The target is a Nudix hydrolase domain-containing protein from Bacteroidota.

Target sequence: MTKRFNIRVYALISNGAGEILVSDEMRHGRAFTKFPGGGLEWGEGLKTALERELMEELGLACQVGRLFYVNDFFQASAFRAEDQLLSFYYEASTIDPSGIPATQHAYPLLEEGEKFRWLEVKTIRPEMFTFPIDQVVAAMLRSQPE

Starting minibinder: SLNEDLESVNVNIYFDDDDDEPEVNVLFFGEDYPFVSVETFELTEEEIEELLEDLENRLGGFEVILVRELQEDPDFLMIHISFRRVR

Predicted starting complex, target first:
């Protein structure tokens, strides 16, 4: 059993109307909701990895800004028990938020795939997110002053 | 630091077929959902049942509002249980 660190990078993308972008996914029969992003690959810096993930997921170039949060507690991956997560959350933006492929879809998703939606920050709740570190970030976003 | 100021508690349990003591991650949130703290335990199945019973049986004054399962590996299961304070 090989223990390893799994470094994740996620984006907090605002549309300027008090909403944050979230991802609804269906994989292998399980639906979940999280922030956009993914894994760091060998040879990448954290911001470069996030830029790559956002291009892959959104089809848009996004500008990665300041670091918002990194979990400071132990967290095992929900997908691989041997992985210990370190998850970095960055503020991010694009010139044109209306170009982001967000939809008004039903969730949880019923078919394999990934869709994005805008979520109102004033009513965000930790339990809207499937994974513990995202739940912490949701609480932090809810608690921010305007 | 735990009781009267808390609004919700999220319990995440990670079961591995080869592990008798699942990892349990407990997230505490206060009124209006500021994050308060996290505690991580390795608990037996019996201890997990006791924790959930203590939360639900009003020692903490909470009720279950959500149960979610995630399993992509047949040997590994995550369960997420959210509790909210009973008014």

All structures and binding effects here are computed, and none has been checked by experiment.

## Round 1: L66V

Binder residue L66, on strand 4, rests against the target's E127. Shortening it to valine leaves predicted binding essentially unchanged, so the starting sequence remains the working design. V66 makes no lasting contact, which suggests this touch on E127 contributes little.

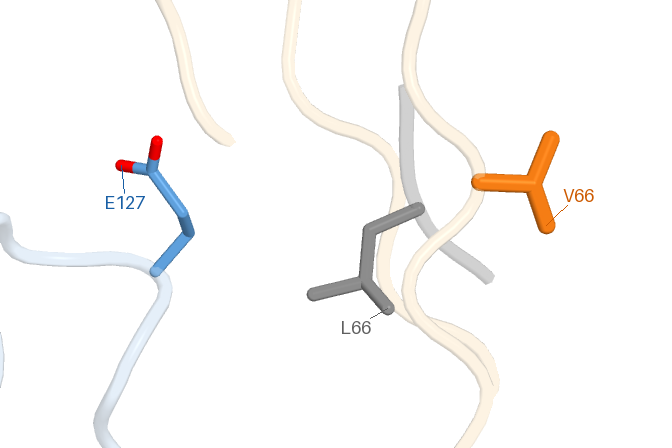
L66V near target E127, with the old side chain gray, the new one orange and the target blue. Dashes in these pictures mark polar contacts in a single prediction; the text follows the consensus of the predictions, so the two can differ.

## Round 2: N10L, Y33W, F35Y

On strand 1, N10 hydrogen-bonds to target Q135. In a binder loop, Y33 lies against target R125, P126 and R142, while F35 meets V136. Swapping all three sharply reduces predicted binding, and the set is dropped. The variant has no reliable modelled placement, so the damage cannot be traced to one swap.

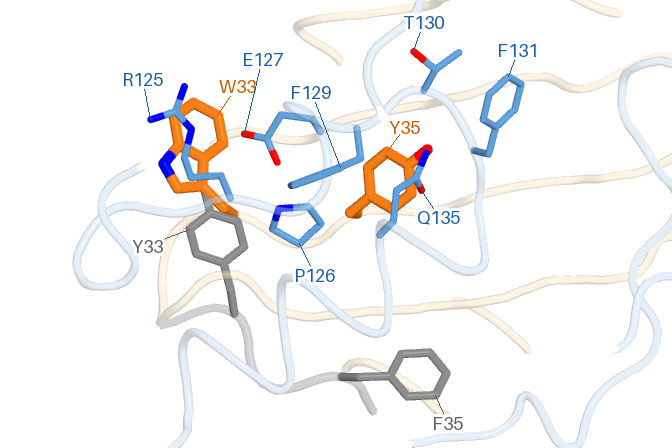
Y33W and F35Y, overlaid on the earlier pose near target R125, P126 and Q135.

## Round 3: N12F, N25Q, E56R

N12 on strand 1 touches target P132, N25 on strand 2 hydrogen-bonds to target Q75, and E56 in the binder's helix has no stable target contact. Predicted binding improves greatly, and this becomes the working design.

F12 covers both P132 and Q135, while Q25 keeps the Q75 bond and also reaches P132. R56 stays off the target. Burying more of the proline's nonpolar ring plausibly helps, though no swap is tested alone.

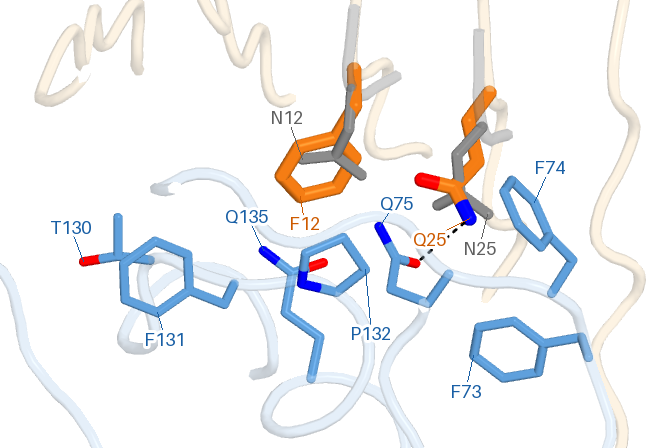
N12F and N25Q beside target Q75, P132 and Q135.

## Round 4: Y14L, L70Y, R84I

Y14 on strand 1 hydrogen-bonds to target Q75, and L70 on strand 4 sits against target R30, F79 and F131. R84 on strand 5 forms a salt bridge with target E127, close to the like-charged R125. Together the swaps greatly reduce predicted binding and are discarded.

Y70 touches more of the target, but L14 loses the hydrogen bond and I84 the salt bridge. Those polar losses may be responsible, or the tyrosine may fit poorly.

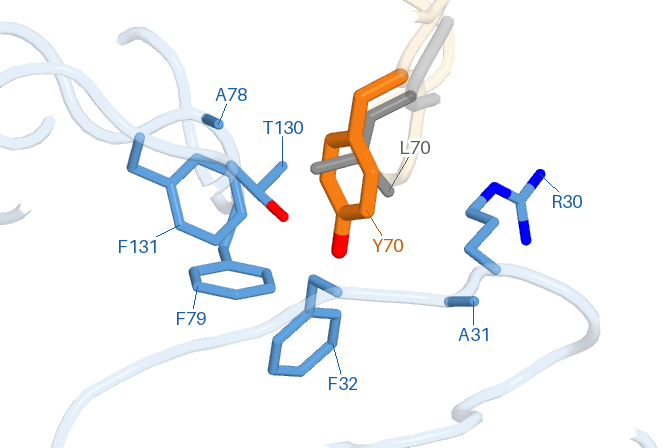
L70Y among target R30, F32, A78, F79 and F131.

## Round 5: D16L

D16, on strand 1, only grazes target A81. With leucine there, predicted binding holds level, and D16 stays. The leucine hardly reaches A81 either, so its nonpolar surface probably finds little to bury against.

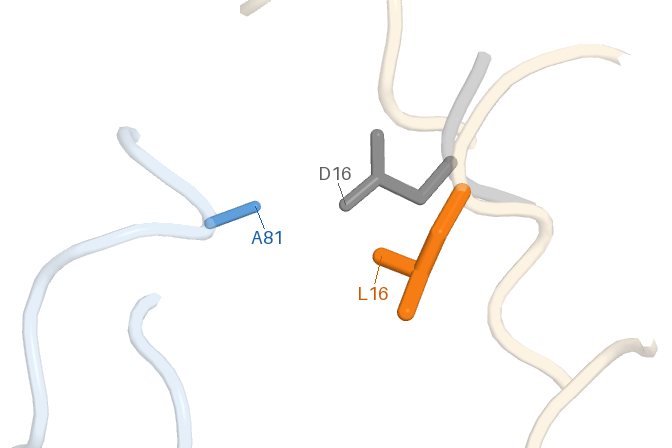
D16L next to target A81.

## Round 6: L70I

This swap moves the branch point of L70, which contacts target R30, F79 and F131. Predicted binding is about the same, so leucine is retained. I70 leans on target T130 instead. Nearby, binder E69 gains a salt bridge to target R30 as binder Q71 loses its backbone bond there, possibly an even trade.

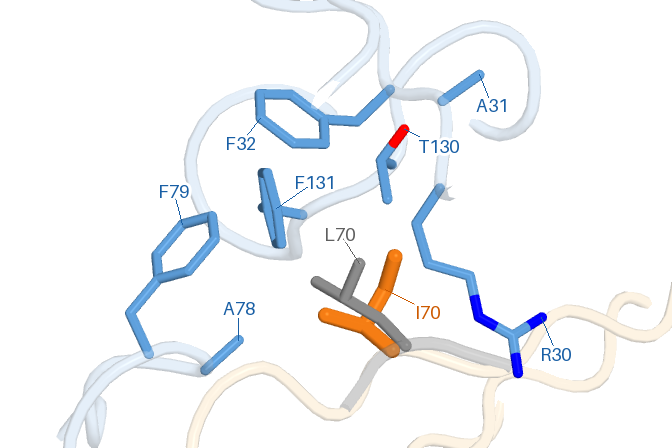
L70I with target R30, F79, T130 and F131.

## Round 7: Q25P

Proline replaces Q25, the strand 2 residue that bonds to target Q75 and touches P132. The result is a steep reduction in predicted binding, and the swap is rejected. No dependable bound arrangement emerges. Proline lacks both glutamine's amide and a backbone NH, so it likely removes the Q75 bond and disturbs the sheet.

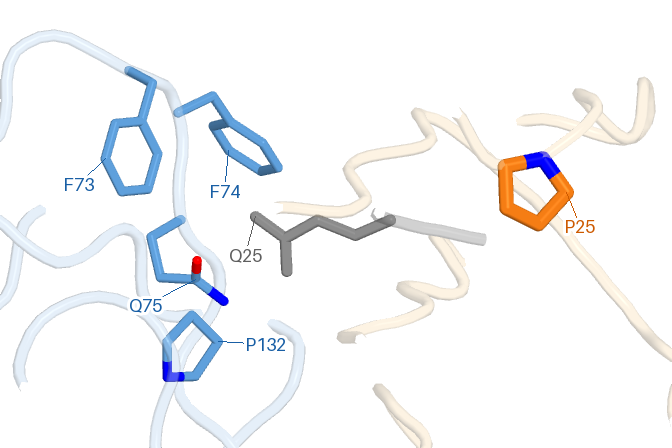
Q25P, superimposed on the earlier pose beside target Q75 and P132.

## Round 8: F15E, D16L, L70I

F15, on strand 1, has no persistent target contact. Its swap joins those already tried at D16, near target A81, and L70, against target R30, F79 and F131. Predicted binding scarcely moves, and none is kept. E15 stays clear of the target, L16 still skims A81, and I70 meets R30 and T130, all consistent with tolerant positions.

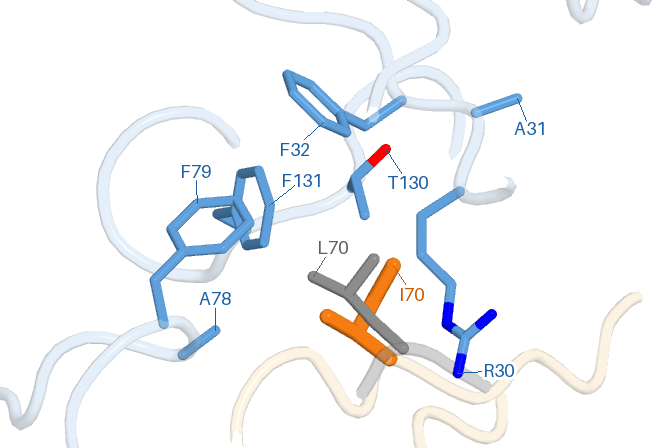
L70I in the triple swap, near target R30, T130 and F131.

## Round 9: N10Q

In the working design, N10 touches target Q135 without its original hydrogen bond. Lengthening it to glutamine makes no real difference to predicted binding, so N10 remains. Q10 also rests on Q135, apparently doing much the same job with the same amide group.

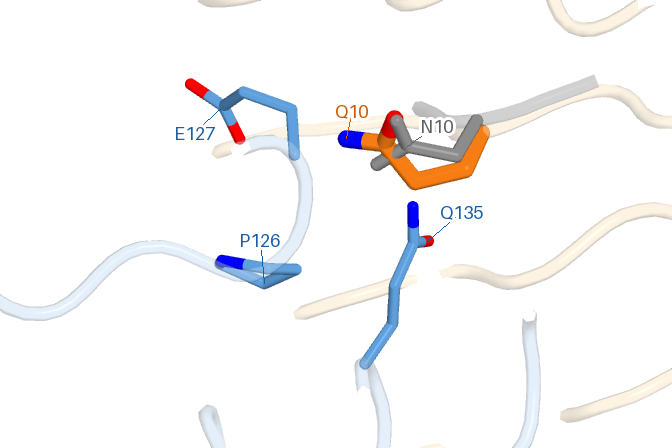
N10Q near target P126, E127 and Q135.

## Round 10: F29L

From strand 2, F29 spreads across the target's helical residues P126, Q135, V136 and A139. Leucine reduces predicted binding and is not adopted. L29 keeps the other contacts but misses V136, suggesting that the broad aromatic ring fills this largely nonpolar patch better.

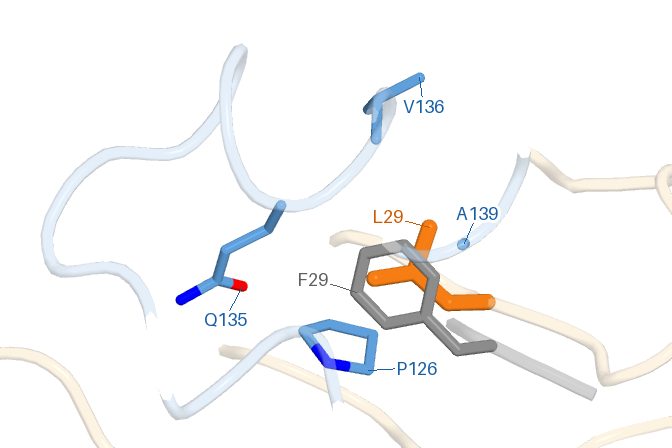
F29L against target P126, Q135, V136 and A139.

## Round 11: L70V

L70, still against target R30, F79 and F131, is now trimmed to valine. Predicted binding is effectively unchanged, and the working design stands. V70 reaches only F131, so leucine's wider contacts seem dispensable.

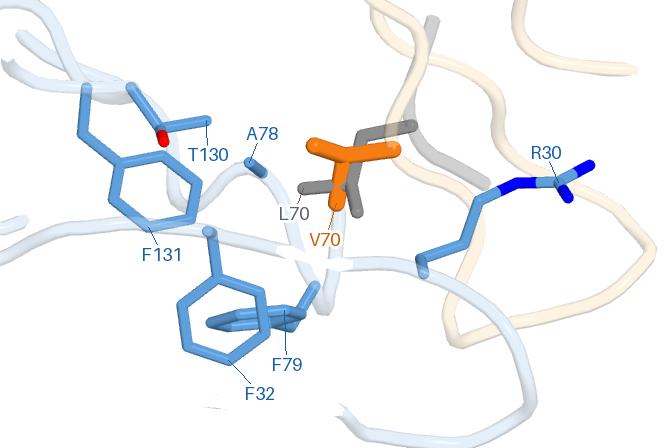
L70V with target R30, F79 and F131.

## Round 12: N10V, F12V, Q25Y

These sheet positions cluster together: N10 touches target Q135, F12 covers P132 and Q135, and Q25 links Q75 and P132. Predicted binding is strongly reduced, and all three swaps are set aside. The binder cannot be placed with confidence. Valine may cover too little of P132, or tyrosine may crowd Q75, but the effects cannot be separated.

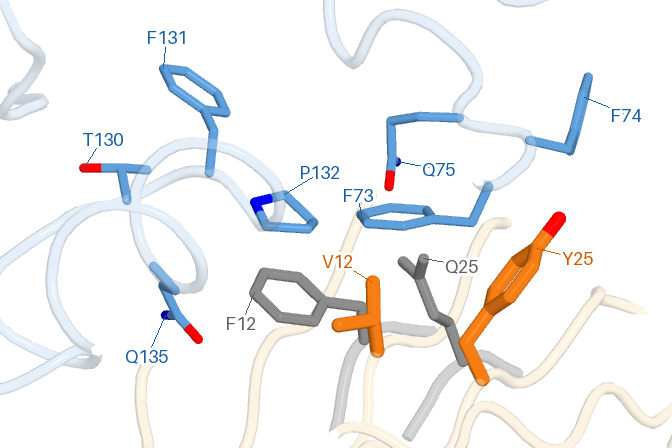
Q25Y and F12V, laid over the earlier pose near target Q75, P132 and Q135.

## Round 13: L27I

L27 on strand 2 presses against target P132. Exchanging it for isoleucine neither improves nor reduces predicted binding appreciably, and leucine stays. I27 keeps the contact, so either nonpolar shape appears to suit the proline.

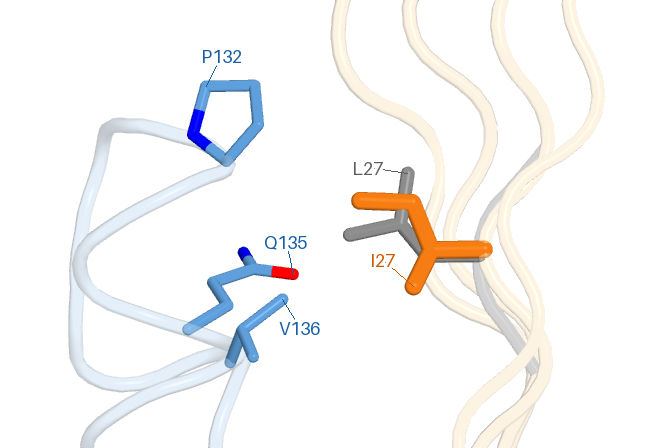
L27I beside target P132, Q135 and V136.

## Round 14: N10F, P34R, Q71P

N10 contacts target Q135. In the binder's loops, P34 has no regular target partner, while Q71 makes a backbone hydrogen bond to target R30. This combination reduces predicted binding and is left behind.

F10 reaches target P126, E127 and Q135, R34 brushes S143, and P71 touches R30 without the bond. Binder F29 also loses contact with Q135 and V136. Either the missing bond or competition between the F10 and F29 rings could contribute.

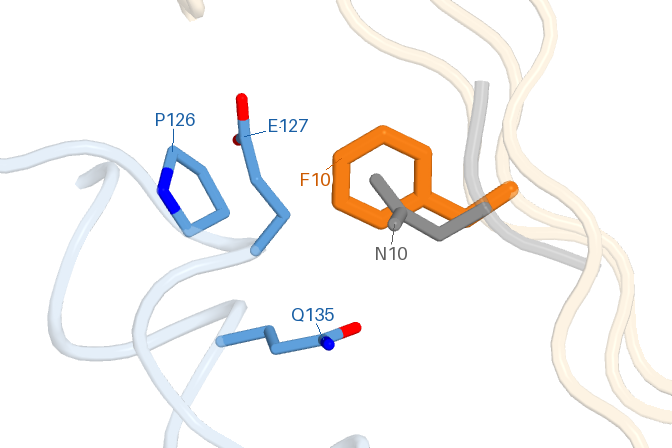
N10F alongside target P126, E127 and Q135.

## Round 15: L59S

L59 sits in a binder loop and makes no sustained contact with the target. Serine here improves predicted binding and joins the working design.

S59 does not engage the target either, so its own contacts cannot explain the gain. Elsewhere, binder D32 gains a salt bridge and a backbone hydrogen bond to target R142, and binder Y33 meets target R125, while some other contacts lapse. The effect may be indirect.

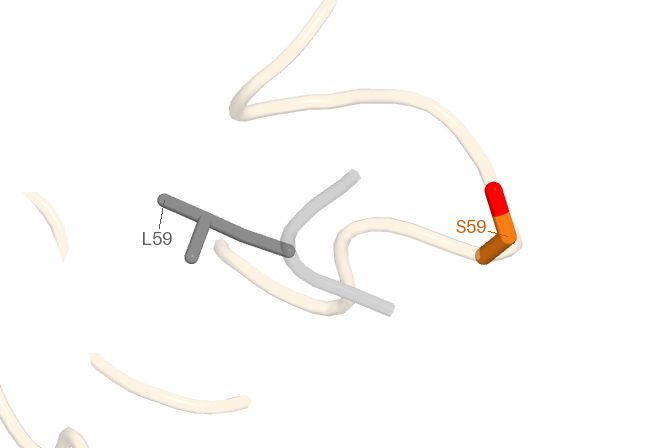
L59S, with the old binder overlaid on the new pose and no target residue close enough to show.

## Round 16: F76N

F76, on strand 5, lies along the target loop at A78, R80 and A81. Predicted binding stays about level with asparagine, and F76 is kept. N76 only just reaches A81, implying that the ring's contacts here add little.

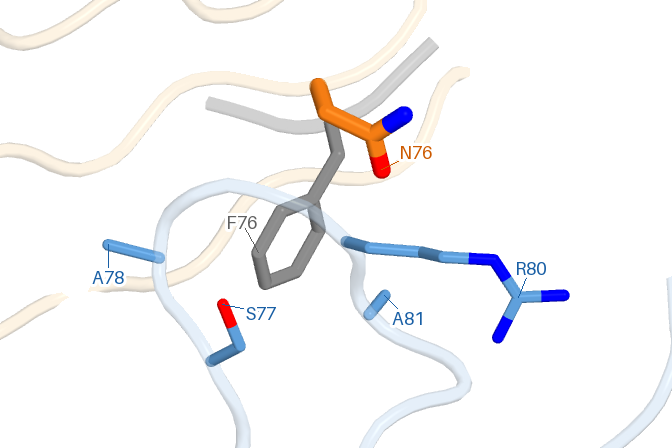
F76N near target S77, A78, R80 and A81.

## What the predictions favor

The best design carries N12F, N25Q, E56R and L59S, and its predicted binding is greatly improved over the start.

Final sequence: SLNEDLESVNVFIYFDDDDDEPEVQVLFFGEDYPFVSVETFELTEEEIEELLEDLRNRSGGFEVILVRELQEDPDFLMIHISFRRVR

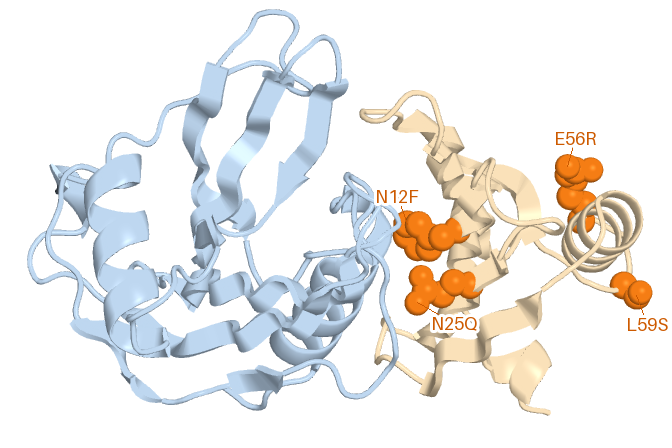
The final complex, with the target pale blue, the binder pale orange and the changed side chains as orange spheres.

The predictions favor a binder sheet that lays nonpolar side chains over the target's helical surface at P126, P132, Q135 and A139. Binder position 29 prefers phenylalanine to leucine, while 27 accepts leucine or isoleucine. An aromatic F12 and an amide-bearing Q25 appear to suit the area around P132, though their support comes from a combined swap.

Polar contacts surround this patch in the model. Binder Y14 and Q25 hydrogen-bond to target Q75, binder R68 and H80 bond to the target backbone and Q135 respectively, and binder D32 and R84 pair with target R142 and E127. Smaller side chains are tolerated at binder positions 66, 70 and 76, and serine is favored over leucine at 59, off the interface.

The clearest things to avoid are proline at 25 and shrinking F29 to leucine. Combinations that give up polar bonds while adding aromatic bulk at 10 or 70 also reduce predicted binding, even though the new rings touch more of the target.